# Side-chain choices in a minibinder against a Roadblock/LAMTOR2 domain-containing protein

The target is a Roadblock/LAMTOR2 domain-containing protein.

Target sequence: MIILDHINGLGVVILDNLINESEVKYFLYRIEKNFPNFVAGIITDRHGFPVASKISNKLWILENTLALSAITKNKVFIEDSKLVQIKRDLDKSKNYKLLILLQKSKEYKSRLKPLKSLIKSQDLF

Starting binder sequence: SPAIRFIEDYLQTILDVLIDTGNKNAKKIYKKLTKVAAKAVKDGLTPHEVLSRISDALEELLAAQ

Modelled complex:
Amino acid sequence: MIILDHINGLGVVILDNLINESEVKYFLYRIEKNFPNFVAGIITDRHGFPVASKISNKLWILENTLALSAITKNKVFIEDSKLVQIKRDLDKSKNYKLLILLQKSKEYKSRLKPLKSLIKSQDLF
Amino acid sequence: SPAIRFIEDYLQTILDVLIDTGNKNAKKIYKKLTKVAAKAVKDGLTPHEVLSRISDALEELLAAQ
């Protein structure tokens, strides 16, 4: 039970070795670079356990707050009108979630198609 | 048991986040989720299924407020 909880709770599936941490961190880095106004990003499993995260030094958001935000459909955890939340599924079975926080700007909308391409082109999840 | 402790830690994490984000119903939600977890454990559900019941109930409770 603890072994299973540790693996799923950390968002890394060590027992079946399906997810490479360095590749996931690089994928998150590519997402970060896709958005000039990137503030934070997190990849979680379906229960909100973090797989990887990047949080700007300028922002005081706890990883657990970001993680739970990623698995919910509403915005109750992060209620800031100056932030844009982008939520996406990373796999067909919806076992992995992506949340991106951006500082609000007009330029982010032009980056949604490249984001879709980044998500489609990966085979990590 | 380790599984029960993990489920309790998950519930505590949810409570902490609800409090930290200023949800006025934080304790009420936590109590309801604890009951969902207790029933799921009594029904013999696996730890993953218990976590899923908790996260589903959380989404429903957040949508209702």

Nothing here is measured: every structure and every effect on binding comes from computational prediction.

## 1. S52D

S52D, in helix 3 of the binder, is predicted to stabilize the complex relative to the starting design. Ser52 hydrogen-bonds to His47 in a target loop. Asp52 keeps that bond and adds a salt bridge to the target's neighboring Arg46. The gain probably comes from a carboxylate that can both accept a hydrogen bond and pair with a positive charge. This variant becomes the parent, the design on which the next substitution is made and against which it is judged.

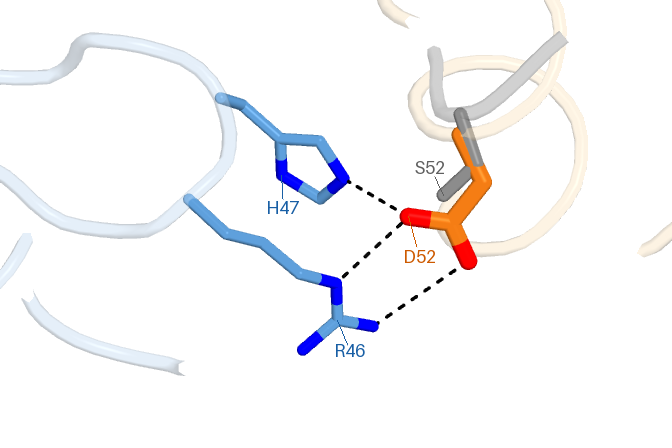
S52D beside target Arg46 and His47, with the old side chain in gray, the new one in orange and target residues in blue. In every panel, a dashed line is a polar contact in that particular model; the description keeps to bonds found in a majority of the models.

## 2. D52N

At the same position, D52N is predicted to diminish binding. Asn52 still hydrogen-bonds to target His47, but the salt bridge to Arg46 disappears. The binder also shifts, bringing its Pro47 against target Ile7. Asparagine is nearly the shape of aspartate but neutral, so the comparison suggests that charge is what matters here. The parent keeps Asp52.

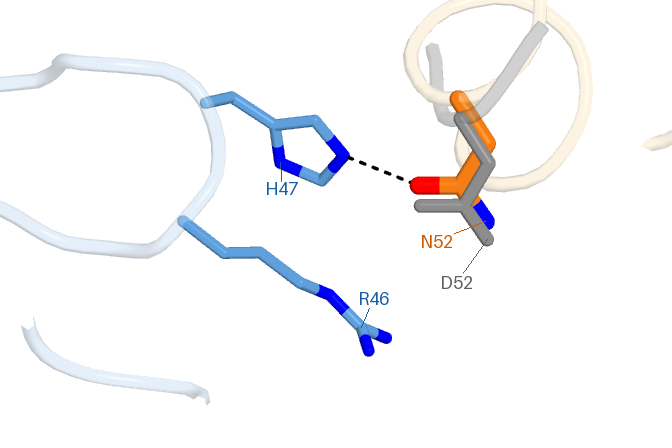
D52N with target Arg46 and His47.

## 3. L18Y

The helix 1 substitution L18Y is predicted to destabilize the complex severely. In the parent, Leu18 rests against the ring of target Phe77, a good hydrophobic match. The variant cannot be placed reliably on the target, so the contacts of Tyr18 are unknown. A larger, rigid ring with a polar tip may simply not fit, and Leu18 stays.

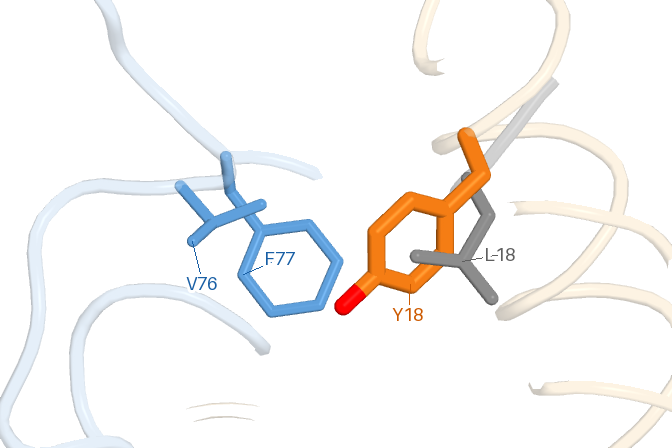
L18Y near target Val76 and Phe77.

## 4. S55H

S55H, in helix 3, is predicted to boost binding greatly. The small Ser55 only grazes target Arg46, His47 and Ile71. His55 reaches far enough to lie against Ile71 and hydrogen-bond to its backbone. Other binder residues gain contacts too: His48 with target His47, and Leu51 with target Phe49. The larger side chain seems to fill an underused space and help seat helix 3. The new parent carries S52D/S55H.

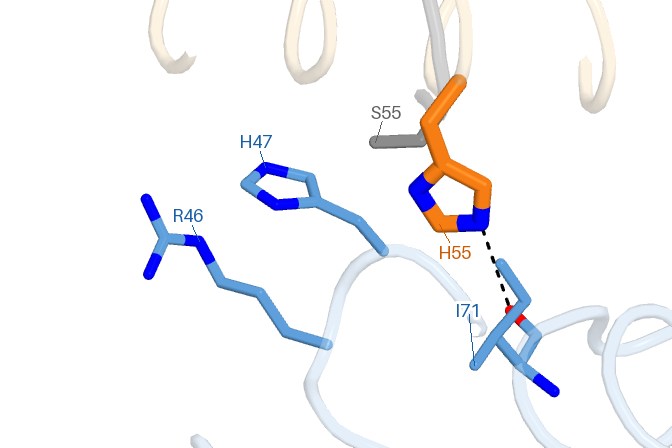
S55H among target Arg46, His47 and Ile71.

## 5. L62Y

Near the end of helix 3, L62Y is predicted to diminish binding sharply. Leu62 touches both Val76 and Phe77, a hydrophobic pair in a target loop, whereas Tyr62 touches only Val76. The flat ring apparently follows this surface less well than branched leucine does, and losing Phe77 is a plausible cause of the drop. Leu62 is retained.

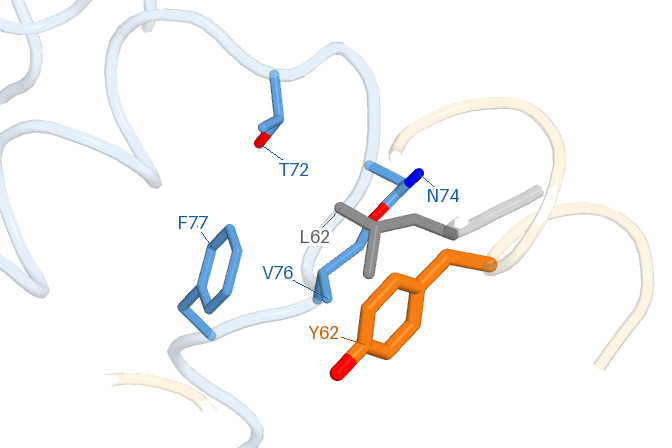
L62Y with target Thr72, Asn74, Val76 and Phe77.

## 6. P2R/E59N

Together, P2R in helix 1 and E59N in helix 3 are predicted to destabilize the complex strongly. The binder's Pro2 has no consistent target contact, and Arg2 merely brushes target Gly9. Binder Glu59 lies against target Thr72 and hydrogen-bonds to the backbone of Lys73, while Asn59 keeps only the hydrogen bond. The contacts point toward position 59, although this variant alone cannot separate the substitutions. Neither is carried forward.

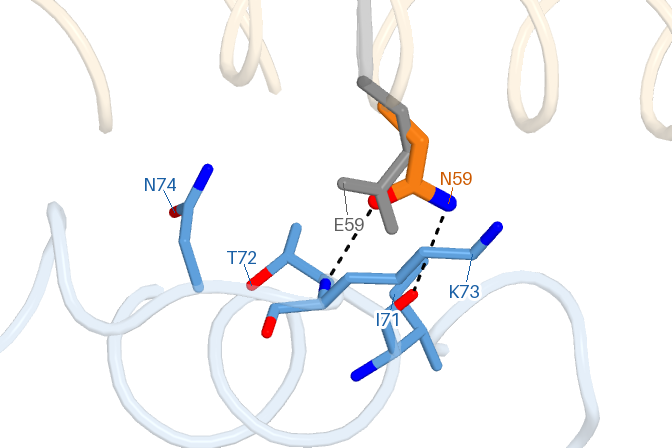
E59N, from the P2R/E59N variant, with target Ile71, Thr72, Lys73 and Asn74.

## 7. E59N

On its own, E59N is also predicted to destabilize the complex strongly, so a large loss does not require P2R. Again the hydrogen bond to the target's Lys73 backbone survives and the contact with Thr72 goes. Asparagine is shorter than glutamate and may lack the reach to do both jobs. Removing a negative charge near Lys73 could also contribute, though no salt bridge is modelled there. Glu59 remains.

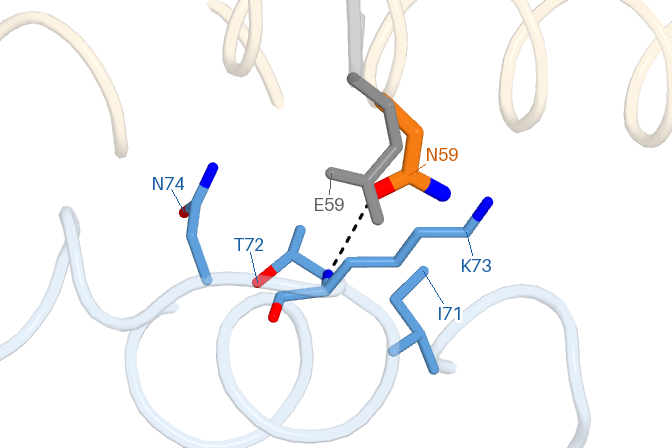
E59N alongside the target stretch from Ile71 to Asn74.

## 8. V17L

V17L, in helix 1, is predicted to diminish binding by a wide margin. Val17 nestles among Asn64, Thr65 and Leu68 of a target helix and Phe77 of the following loop. With Leu17, the prediction settles on no trustworthy arrangement of the complex, so contacts cannot explain the result. The enclosed setting of valine suggests a snug site that a longer, differently branched side chain would crowd. The parent is unchanged.

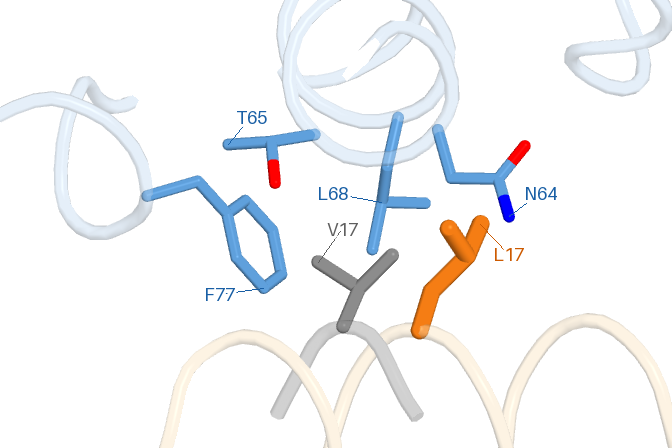
V17L among target Asn64, Thr65, Leu68 and Phe77.

## 9. H48D/H55V

The helix 3 pair H48D/H55V is predicted to stabilize the complex. Binder His48 hydrogen-bonds to target Asp5, and it both touches target His47 and shares a backbone hydrogen bond with it. Asp48 gives up the Asp5 bond but preserves the His47 interactions. At position 55, valine loses histidine's hydrogen bond to the target's Ile71 backbone, yet fits against both Ile71 and His47 as the binder shifts.

Those lost hydrogen bonds appear dispensable in this setting. A compact hydrophobic side chain may suit the space between target His47 and Ile71, but neither substitution is tested alone, so the credit belongs to the pair. The parent now carries H48D/S52D/S55V relative to the start.

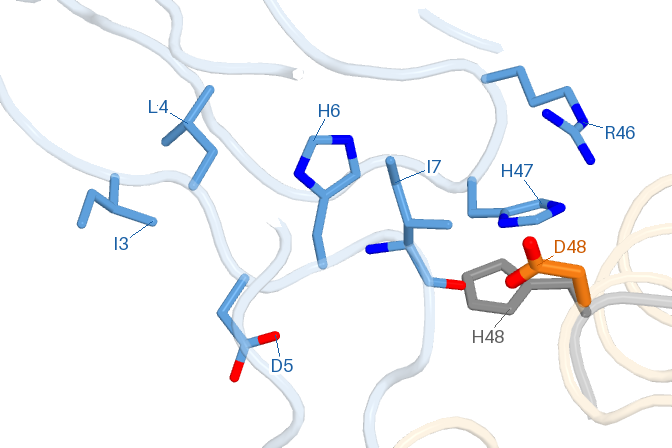
H48D, from the H48D/H55V variant, with target residues including Asp5, Arg46 and His47.

## 10. Y10Q

In helix 1, Y10Q is predicted to diminish binding. Tyr10 hydrogen-bonds to the backbone of target His47 and leans against both His47 and Phe49. Gln10 preserves the hydrogen bond and the Phe49 contact, but the packing against His47 is lost and the binder moves. An amide can evidently replace the polar function of tyrosine, while the broad ring surface seems harder to replace. Tyr10 is kept.

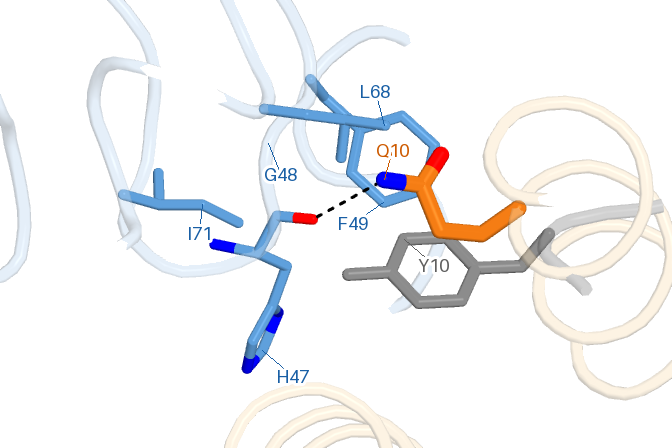
Y10Q with target His47, Gly48, Phe49, Leu68 and Ile71.

## 11. V17N

Back at position 17 of helix 1, V17N is predicted to destabilize the complex. Asn17 forms a hydrogen bond to target Thr65 and still meets Leu68 and Phe77, but lacks valine's close fit against Asn64 and Thr65. The losses spread along the helix, with binder Thr13 leaving target Asn64 and binder Ile14 leaving target Leu68. The new bond probably cannot repay the looser packing and the cost of burying an amide. Taken with V17L, this suggests a site that prefers a side chain both small and nonpolar, and Val17 stays.

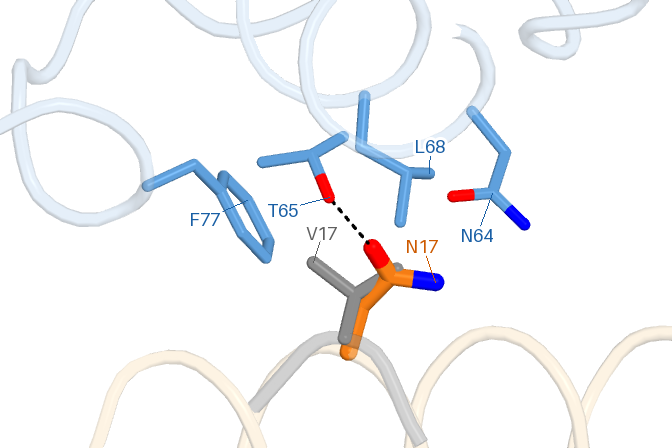
V17N with target Asn64, Thr65, Leu68 and Phe77.

## 12. F6T

F6T, early in helix 1, is predicted to diminish binding. Phe6 covers Gly9 and Phe49 in the target's loops, whereas Thr6 contacts target His6 instead. The binder repositions, and its Asp20 comes to touch target Leu62. These new contacts apparently do not make up for an aromatic ring large enough to span Gly9 and Phe49. The substitution is dropped.

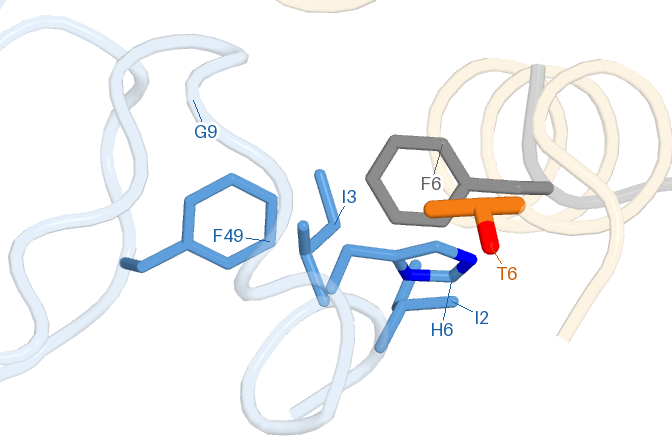
F6T near target Ile2, Ile3, His6, Gly9 and Phe49.

## 13. A3G/E59W

Combining A3G in helix 1 with E59W in helix 3 is predicted to destabilize the complex greatly. Neither alanine nor glycine at position 3 makes a lasting target contact, though glycine can weaken a helix. In the current parent, Glu59 lies along target Thr72 and Lys73 and hydrogen-bonds to the Lys73 backbone. Trp59 retains the packing but loses the bond. The binder also shifts, and its Asp48 loses the backbone hydrogen bond with target His47.

The result fits the idea that position 59 needs both reach and a polar tip, although a contribution from Gly3 cannot be excluded. The parent keeps Ala3 and Glu59.

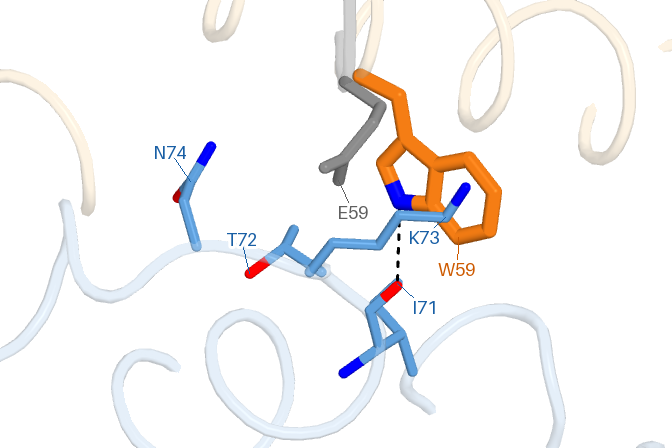
E59W, from the A3G/E59W variant, with target Ile71, Thr72, Lys73 and Asn74.

## 14. T21Y

At the end of helix 1, T21Y is predicted to diminish binding. Thr21 touches only target Phe77. Tyr21 extends across target Val76, Phe77 and Glu79, hydrogen-bonding to Glu79 and to the Val76 backbone. These richer contacts do not explain the outcome. The binder does shift, so accommodating the ring may compromise the overall fit. Thr21 is retained.

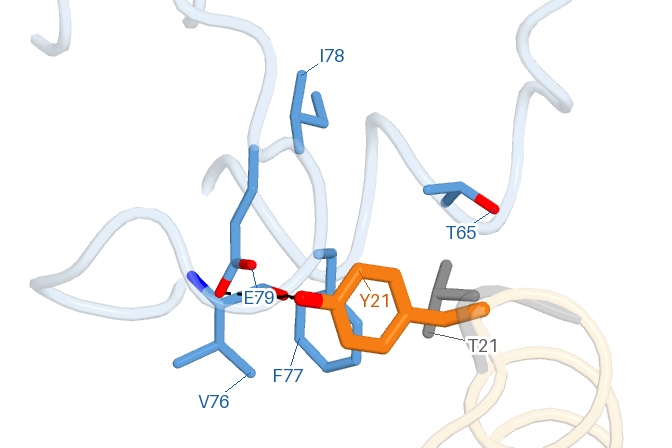
T21Y with target Thr65, Val76, Phe77, Ile78 and Glu79.

## 15. F6Y/D52T

F6Y/D52T, which alters helices 1 and 3, is predicted to destabilize the complex. Tyr6 keeps the contact with target Phe49 and gains a hydrogen bond to target His6, but loses Gly9 as the binder moves. Thr52 hydrogen-bonds to target His47, including through the backbone, but lacks aspartate's packing against that residue and its salt bridge to Arg46. The missing charge is a reasonable suspect, since serine and asparagine also trail aspartate here, but the effect of F6Y is not isolated. Neither substitution is adopted.

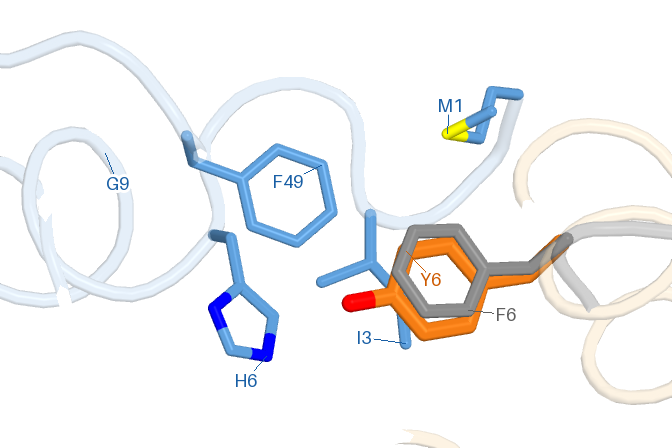
F6Y, from the F6Y/D52T variant, with target residues including His6, Gly9 and Phe49.

## 16. P47V

P47V, at the start of helix 3, is predicted to leave binding essentially unchanged. The binder's Pro47 makes only glancing contact with target Asn8, and Val47 has no persistent partner. The position seems peripheral to the interface, and the parent keeps its proline.

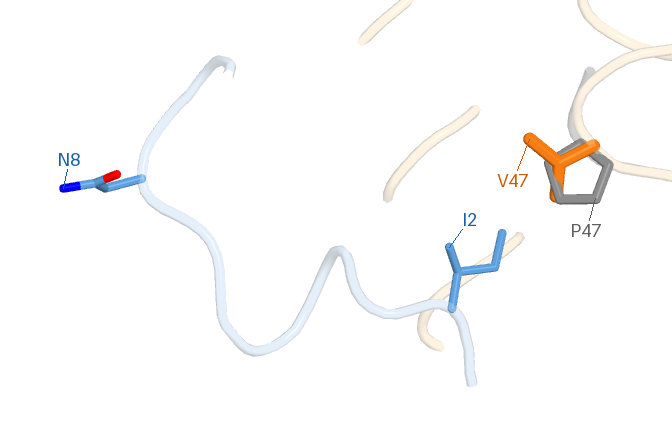
P47V near target Ile2 and Asn8.

## The final design and what the target wants

The best design in the series is variant 9, which carries H48D/S52D/S55V. It is predicted to bind far better than the starting design, and its interface is modelled with confidence.

Final binder sequence: SPAIRFIEDYLQTILDVLIDTGNKNAKKIYKKLTKVAAKAVKDGLTPDEVLDRIVDALEELLAAQ

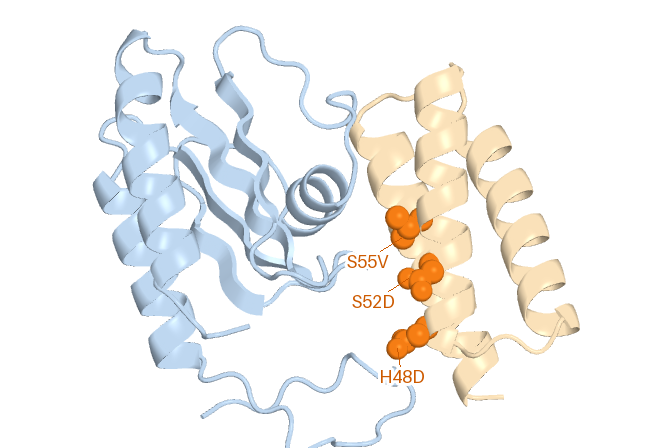
The whole final complex, with the target in pale blue, the binder in pale orange and the side chains that differ from the start as orange spheres.

Along binder helix 1, the predictions favor aromatic rings followed by closely fitted smaller side chains. Phe6 and Tyr10 share target Phe49, and Tyr10 also bonds to the backbone of target His47. Thr13 and Ile14 meet target Asn64 and Leu68, though neither position is varied. Position 17 does best with small, nonpolar valine, and Leu18 and Thr21 join it around target Phe77.

Along helix 3, the predictions favor a negative charge at position 52, facing target Arg46 and His47. Position 55 benefits from more bulk than serine against target Ile71, with valine alongside Asp48 the best combination tried. Binder Leu51 supports the contact with target His47 and Phe49. Glutamate at 59 combines packing on the target's Thr72 and Lys73 with a backbone hydrogen bond, and leucine at 62 covers target Asn74, Val76 and Phe77.

The predictions argue against enlarging the binder residues around target Phe77, at positions 17, 18, 21 and 62, and against placing a polar amide at 17. They also disfavor removing the rings at 6 and 10, neutralizing Asp52, or exchanging Glu59 for a shorter or much bulkier residue. An added hydrogen bond is not enough to justify a substitution on this surface, where fit and a well-placed charge appear to count for more.